Tuning an antibody Fv against a DUF86 domain-containing protein

Target, from a Thermoprotei archaeon: MLKIFKDIQDALDELKAITRFSESDFLSNRTLRFSARFSVIQIVEAASDLGIAILEKDFSETAESYREVFTKLALKGVIKSETAEELEKMSSLRNMIIHRYWGVDDRKIYQRGRRICV

Starting Fv: VH: QVQLKESGPGLVAPSQSLSITCTVSGFSLTDFDINWVRQPPEKGLEWLGMIDEEGDTDYNSALKSRLSITKDNSKSQVFLKMNSLQTDDTARYYCAMTNTLRNREYWGQGTLVTVSA VL: NIMMTQSPSSLAVSAGEKVTMSCKSSQSLLFELLGKYALAWYQQKPGQSPKLLIYWASNRASGVPDRFTGSGSGTDFTLTINSVQTEDLAVYYCHQWLSEPTFGGGTKLEIK

Here is the predicted structure of the unmutated complex.
């Protein structure tokens, strides 16, 4: 089993476990907030690394953003349109965490995590 | 090819408002944040604010009451508005985009805005 | 706001010499989530826009020559140019984004 695939699954399991707490409990717990933030980054970056490898090797294509990686994977039929849409939304969360650390909105992370079904 | 280009008024009288347009090409505003930075002549850099791919904004706290950043994704344009200009607002105004996937950052040439009576 | 203090404010060296310059922040720049420092270095040549050189304190941006090295931790950071070239004439700025983004005052590098 590829290490990248395992890292994605572990991060999804963690995010799922975190969202079983109430939103109120989540927002008041620094450890839960940090774990959710890290899980989002891990999922997006690991899925993007895998997606870039597929696009380059199997389709001779590149991507310029995390969002574009997932859009192209869906266009090539590698993932379902619904999966690409969720990864694109998670890419926006990853960008918020990395680029706007001073203004991270953990409610958005919690709400996205509640919608993910594994 | 990624490009950003600022277009502004050049000369503005004190107490008036500044409007600058950043026109981008080679990427989509739905995929990247845009930051605004200014540089007074012969001085350092000051971050003004940003707009993310979803349209959310953050501003320099000292300037927040005077700043507004908006965008039009379909026109590939980002707009900076600053109210109540004073002479110490004279600066070169830049827009910039960071691509963390490619570890690159792109800046426009900047547009000089002079605030003078 | 996190204050960024650079030193020296200027220096002049001969081509081929090693240069170091300092950036100090008023509080730790540790991005705890990733165990990295939210610190970048920019180069601005005369008449040009700033150019990203180093991010996360030590990572070179795409296309940056390996003579440029970023180092440091906590509140103390250093940019090193191991063998200065004539085209390295510029002002160098440090920049943090752990909080509301701020820049240092710059270090002007001149080539004798």
């Amino acid at each position: 089993m590829l290490k990248i695939f395992k890292d994605i699954q572990d991060a999804l399991d963690e995010l799922k476990a975190i969202t079983r707490f109430s939103e109120s409990d989540f927002l008041s717990n620094r450890t839960l907030r940090f774990s959710a933030r890290f899980s989002v980054i891990q999922i997006v970056e690991a899925a993007s690394d895998l997606g870039i490898a597929i696009l380059e090797k199997d389709f001779s294509e590149t991507a310029e953003s995390y969002r574009e990686v997932f859009t192209k994977l869906a266009l090539k039929g590698v993932i379902k349109s619904e999966t690409a849409e969720e990864l694109e939304k998670m890419s926006s969360l990853r960008n918020m965490i990395i680029h706007r650390y001073w203004g991270v909105d953990d409610r958005k992370i919690y709400q996205r995590g509640r919608r993910i079904c594994v | 090819q990624v490009q950003l280009k600022e277009s502004g008024p050049g000369l503005v009288a004190p107490s008036q408002s500044l409007s600058i347009t950043c026109t981008v090409s080679g990427f989509s505003l739905t995929d990247f944040d845009i930051n605004w930075v200014r540089q007074p002549p012969e001085k350092g850099l000051e971050w003004l604010g940003m707009i993310d791919e979803e349209g959310d904004t953050d501003y320099n706290s000292a300037l927040k009451s005077r700043l507004s950043i908006t965008k039009d994704n379909s026109k590939s344009q980002v707009f900076l508005k600053m109210n109540s200009l004073q002479t110490d607002d004279t600066a070169r105004y830049y827009c910039a985009m960071t691509n963390t996937l490619r570890n690159r950052e792109y800046w426009g040439q900047g547009t000089l805005v002079t605030v003078s009576a | 706001n996190i204050m960024m203090t650079q030193s020296p404010s200027s220096l002049a060296v001969s081509a081929g010499e090693k240069v170091t310059m300092s950036c100090k922040s008023s509080q730790s720049l540790l991005f705890e989530l990733l165990g990295k420092y939210a610190l970048a270095w920019y180069q601005q040549k005369p008449g040009q826009s700033p150019k990203l050189l180093i991010y996360w304190a030590s990572n070179r941006a795409s296309g940056v020559p390996d003579r440029f090295t970023g180092s440091g931790s906590g509140t103390d950071f250093t940019l090193t140019i191991n063998s200065v070239q004539t085209e390295d004439l510029a002002v160098y700025y440090c920049h943090q984004w752990l909080s509301e983004p701020t820049f240092g005052g710059g270090t002007k590098l001149e080539i004798k």

The site was largely helical. VH faced the target's A63–R67 stretch and basic R100 and K108, while VL faced hydrophobic F34, F38, I41, I97, I98 and Y101. Binder residues below are marked VH or VL, unmarked ones are the target's, and numbering is sequential along each chain. All structures and binding outcomes were computed, with no experiments behind them.

The first candidate was VH T30K/D33E/N99D. Originally, VH T30 grazed R67, VH D33 hydrogen-bonded to H99, and VH N99 to the E64 backbone. Modeling suggested that the binder lost affinity. The lysine made a backbone hydrogen bond to R67, but both earlier bonds disappeared. Placing an acid beside E64 may also have hurt.

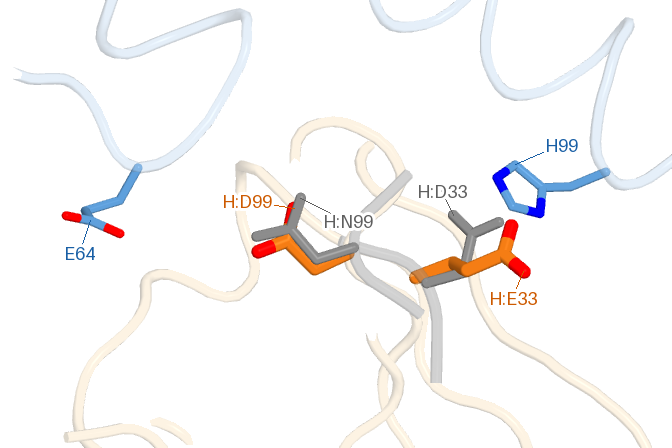
VH D33E/N99D near E64 and H99, with old side chains gray, new ones orange and target residues blue. Only one of the repeated predictions is pictured each time, with dashes for its possible hydrogen bonds; only those that persist from model to model count as bonds in the text.

In VH F32H/T98I, the phenylalanine had rested against S65 and the threonine had brushed H99. This variant was predicted to bind about as tightly as the running best, still the starting design. Both replacements made similar contacts, and extra packing elsewhere perhaps offset lost hydrogen bonds to S65 and H99.

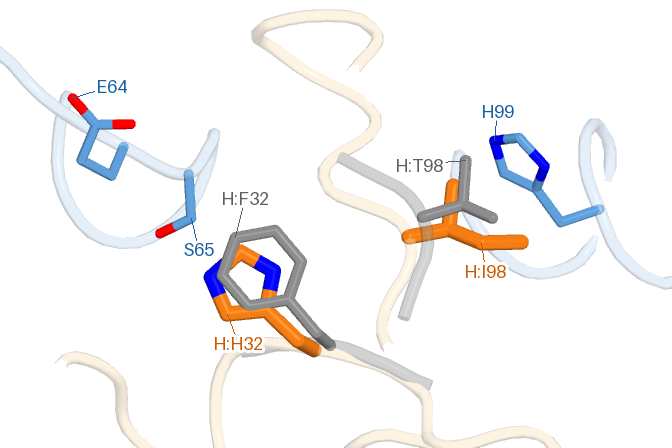
VH F32H/T98I beside E64, S65 and H99.

VH F32R with VL L98F replaced residues lying against S65 and Y101, respectively. The model expected greatly diminished binding. The arginine traded S65 packing for a hydrogen bond to the E64 backbone, while the phenylalanine stayed on Y101. Hydrogen bonds to H99 and N95 vanished elsewhere, suggesting a wider disturbance.

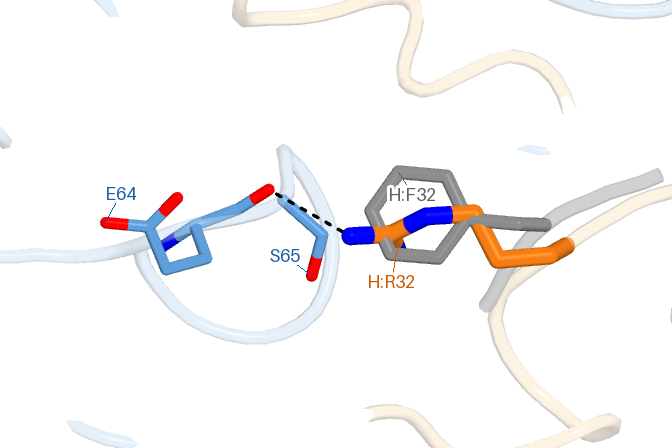
VH F32R beside E64 and S65.

Next came VH D31S/T57G/N99I. The aspartate had engaged S65 and salt-bridged R67, the threonine had skimmed R100, and the asparagine had bonded to the E64 backbone. Computationally, this candidate bound unfavorably compared with the running best. Serine offered only a backbone hydrogen bond to S65, and isoleucine hardly reached E64, so lost polar contacts were a likely cause.

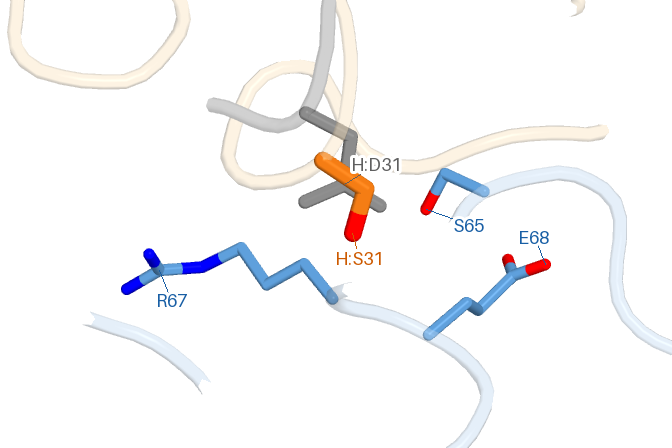
VH D31S near S65, R67 and E68.

VH T30G/D52E/L101V altered a glancing contact with R67, a salt bridge to R100, and a leucine nestled among I52, E64, S65 and Y66. Modeling indicated a loss of affinity. Glycine still grazed R67 and glutamate kept the bridge, but the shorter valine missed I52, possibly leaving that pocket underfilled.

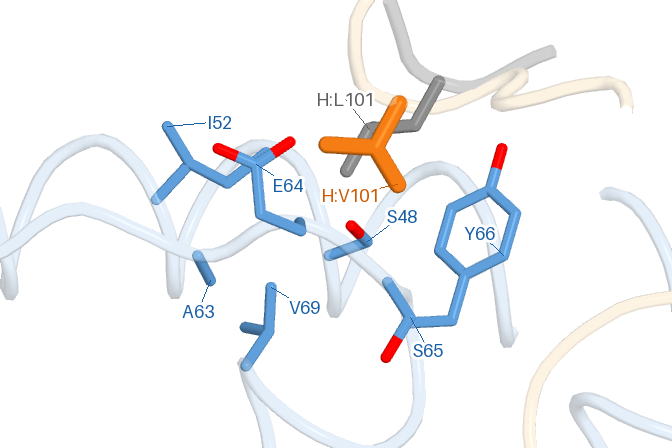
VH L101V among I52, E64, S65 and Y66.

VH F32Y with VL F31K exchanged two phenylalanines, the first against S65, the second against I97 and Y101. The variant was expected to bind far less tightly than the running best. Tyrosine kept S65 and bonded to the E64 backbone, whereas lysine only skimmed I97 and I98. A charge probably suited that hydrophobic patch poorly, though neither change was isolated.

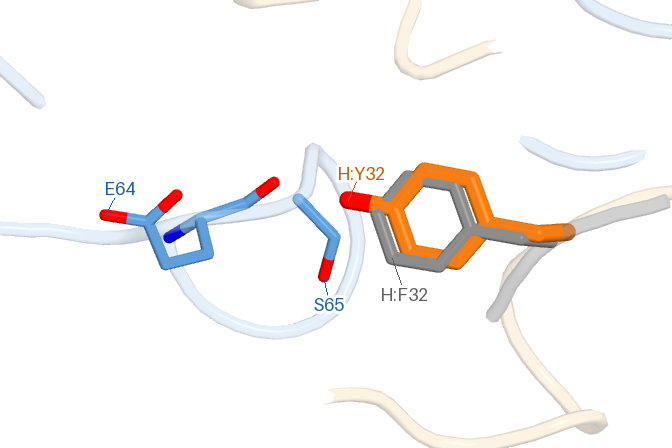
VH F32Y beside E64 and S65.

VL F31N/L34G replaced the same ring on I97 and Y101, plus a leucine covering F38 and I41. Given these changes, the model expected diminished binding. Asparagine held only Y101 and glycine made no lasting contact, presumably leaving less hydrophobic surface buried.

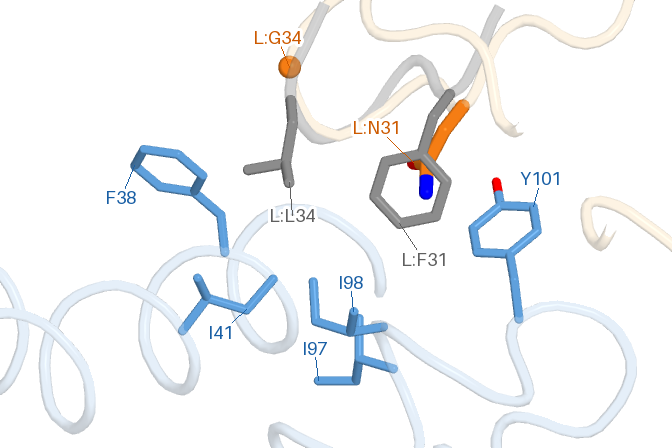
VL F31N/L34G facing F38, I41, I97, I98 and Y101.

In VL L34E/L98Y, the first leucine had covered F38 and I41, the second Y101. Computationally, binding compared unfavorably with the running best. Tyrosine retained Y101, but glutamate left its predecessor's partners for I98 and sat near E45, where like charges probably repelled.

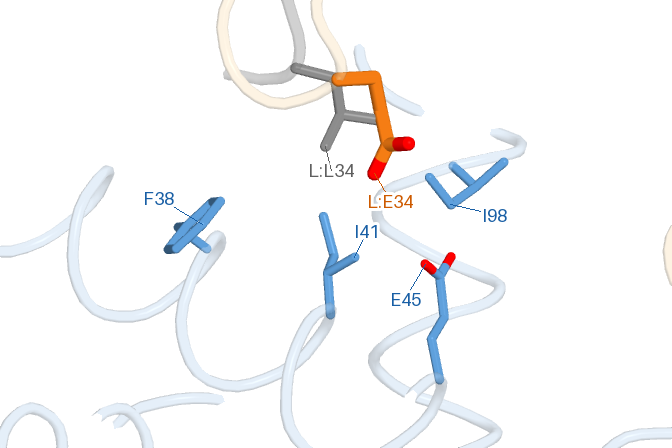
VL L34E near F38, I41, E45 and I98.

VH D33E with VL E100P changed an aspartate hydrogen-bonded to H99 and a glutamate that scarcely reached W102. Modeling suggested a gain in affinity, making this the running best. VH E33 both bonded to and leaned against H99, while VL P100 settled against W102. Added packing on these rings plausibly helped, although VH D33E had also appeared in a losing candidate, without that hydrogen bond.

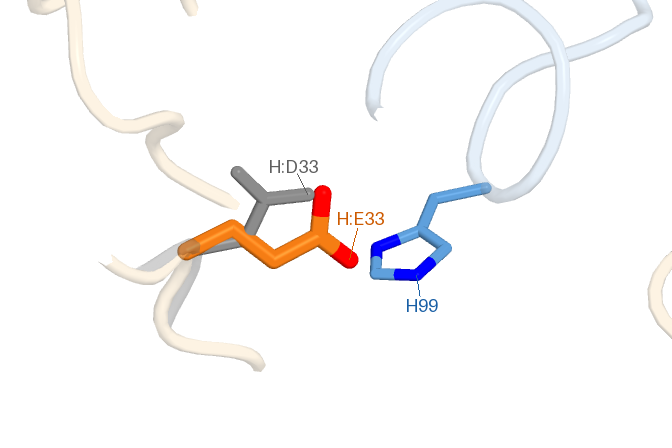
VH D33E beside H99.

On that background came VH D56P with VL F31L. The aspartate had paired with K108, and the phenylalanine now spanned I97, I98 and Y101. The variant was predicted to bind less tightly than the running best. Proline gave up the salt bridge, and leucine reached only Y101. Either loss could have been responsible.

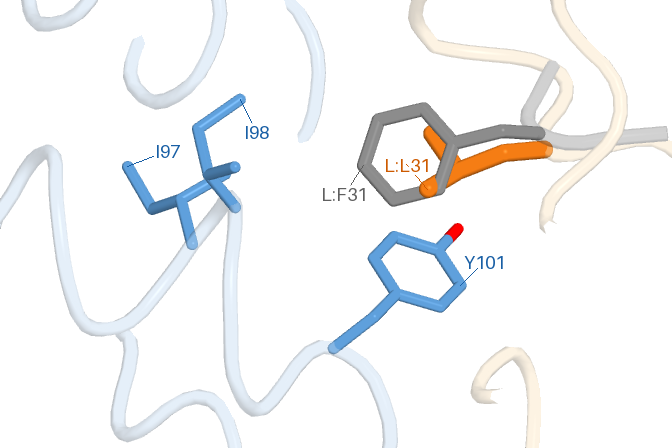
VL F31L facing I97, I98 and Y101.

Before VH D58A/N99D/N103F, the aspartate touched and hydrogen-bonded to W102, VH N99 bonded to the E64 backbone, and VH N103 had no stable partner. The model expected diminished binding. Alanine touched W102 without the bond, phenylalanine found no partner, and VH D99 sat close to E64. Lost hydrogen bonds and charge repulsion were plausible causes.

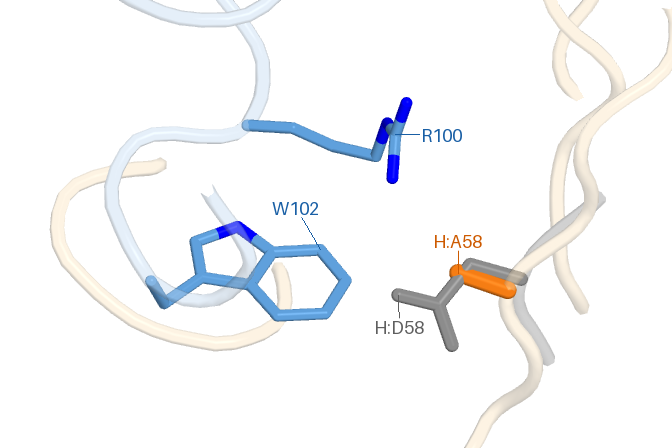
VH D58A near R100 and W102.

VH E54S/R102L came with VL F31L. The glutamate had bonded to S92, the arginine to the A63 backbone, and the phenylalanine had covered I97, I98 and Y101. Computationally, this binder compared unfavorably with the running best. Serine lost contact, VH L102 lay against E64 without the A63 bond, and VL L31 again held only Y101, suggesting that leucine was too small for that patch.

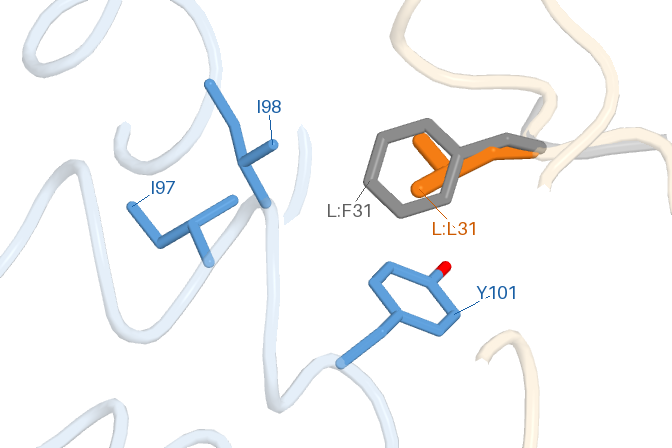
VL F31L alongside I97, I98 and Y101.

In VL W97F/L98F, the tryptophan had only brushed I98 and W102 in the running best, and the leucine had rested on Y101. Modeling suggested a large loss of affinity. VL F97 grazed H99, while VL F98 contacted both Y101 and W102. These contacts did not explain the drop.

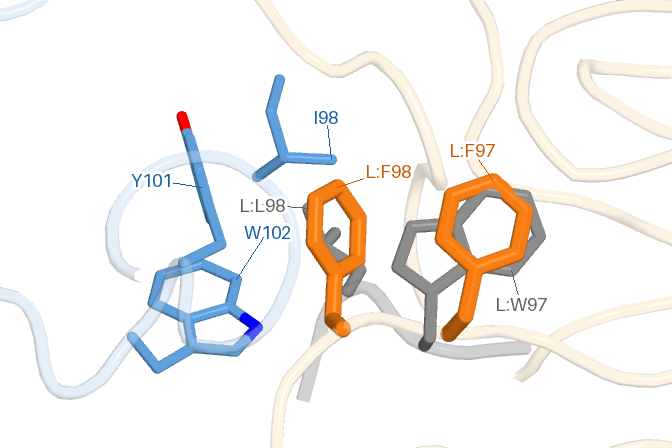
VL W97F/L98F near I98, Y101 and W102.

VH L101I with VL F31P/P100E replaced the leucine against I52, S65 and Y66, the ring across I97, I98 and Y101, and the proline on W102. This variant was predicted to bind far less tightly than the running best. Isoleucine kept the leucine's partners, but VL P31 held only Y101 and VL E100 scarcely met W102, pointing tentatively to lost VL packing.

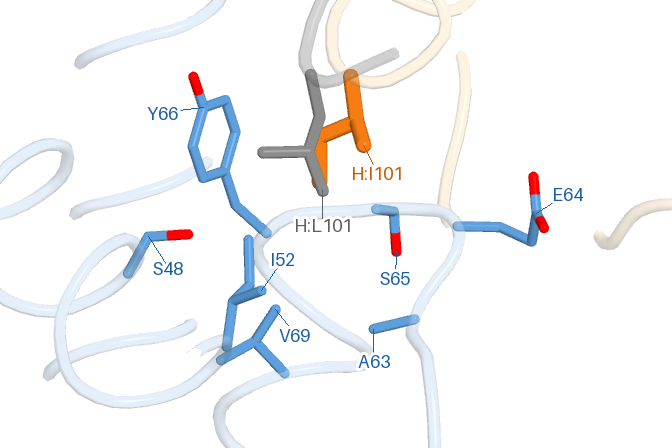
VH L101I among I52, S65 and Y66.

VH F32H/T98K/N103W changed the ring against S65 and two residues without persistent target contacts. The model expected improved binding, and this became the running best. Histidine kept S65, lysine reached H99, and tryptophan covered I98 and H99. Elsewhere, VH T100 gained a hydrogen bond to N95. The larger side chains probably filled unused space, which the earlier isoleucine and phenylalanine at those positions had not.

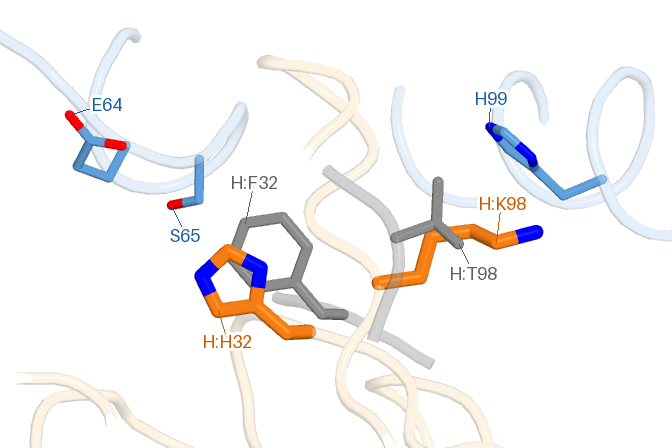
VH F32H/T98K beside E64, S65 and H99.

VH D31E/D56Q with VL E32I replaced acids salt-bridged to R67, K108 and R30, respectively. Computationally, the candidate bound comparably to the running best, and it was not carried forward. Those bridges disappeared, but VH E31 still lay against S65 and R67, VL I32 met F34, and VL L33 regained I41. Packing may have compensated for the lost charge pairs.

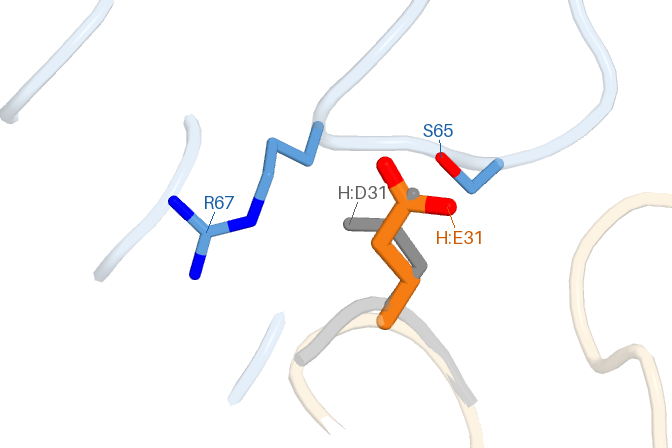
VH D31E beside S65 and R67.

VH D58F with VL P100M changed two residues resting on W102, the aspartate also hydrogen-bonding to it. Modeling suggested that the binder gained affinity, and both changes were kept. Phenylalanine lay against R100 and G103, while methionine only grazed W102. VH E33 took over the R100 salt bridge from VH D52, and VH E54 paired with K108 and R112, although VL E32 lost R30. The new ring contact and rearranged charges may both have contributed.

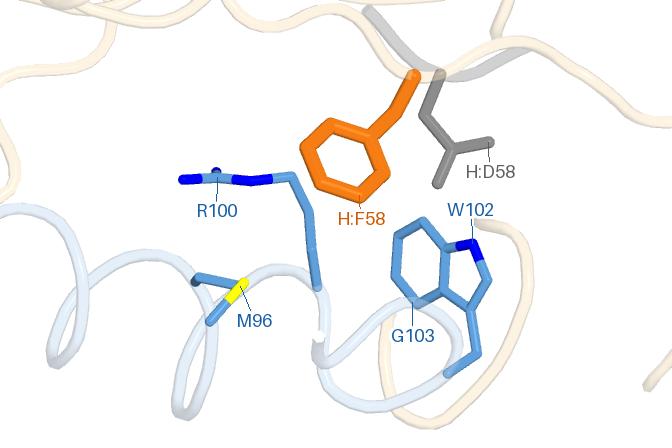
VH D58F near M96, R100, W102 and G103.

That candidate was the best overall: VH: QVQLKESGPGLVAPSQSLSITCTVSGFSLTDHEINWVRQPPEKGLEWLGMIDEEGDTFYNSALKSRLSITKDNSKSQVFLKMNSLQTDDTARYYCAMKNTLRWREYWGQGTLVTVSA VL: NIMMTQSPSSLAVSAGEKVTMSCKSSQSLLFELLGKYALAWYQQKPGQSPKLLIYWASNRASGVPDRFTGSGSGTDFTLTINSVQTEDLAVYYCHQWLSMPTFGGGTKLEIK

It carried VH F32H/D33E/D58F/T98K/N103W and VL E100M, and was predicted to bind far better than the start, with a confidently modeled interface.

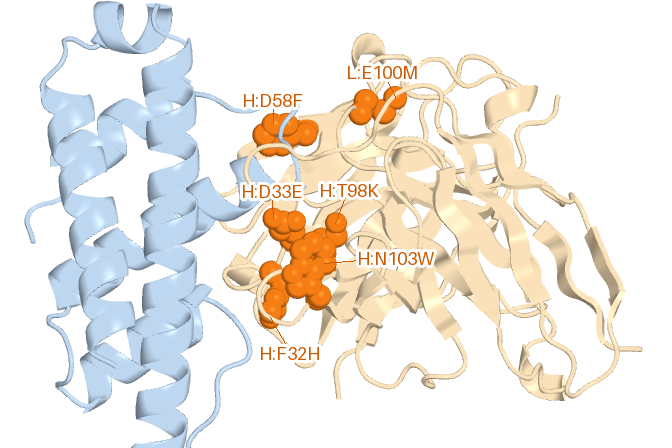
The final complex, with the target pale blue, the binder pale orange and side chains differing from the start as orange spheres.

Because changes always came in groups, the preferences at single positions remained inferences. The predictions favored broad hydrophobic coverage of the target's I97–G103 stretch: VL F31 across I97, I98 and Y101, VH W103 on I98 and H99, VH F58 on R100 and G103, and VL P101 on W102. They also favored keeping VL W97 and the leucines at VH 101, VL 34 and VL 98. Around that core, they favored acids at VH 31, 33 and 54 facing R67, R100, and K108 with R112, and a neutral hydrogen-bonding side chain at VH 99 for the E64 backbone. Some outer salt bridges appeared exchangeable for packing.

The predictions disfavored candidates that put acids beside E45 or E64, removed the aromatic ring at VL 31, or placed arginine or tyrosine at VH 32. Bulk alone was not enough, since every candidate with an aromatic at VL 98 fared worse. Larger side chains looked most useful where they reached target surface that their predecessors had left untouched.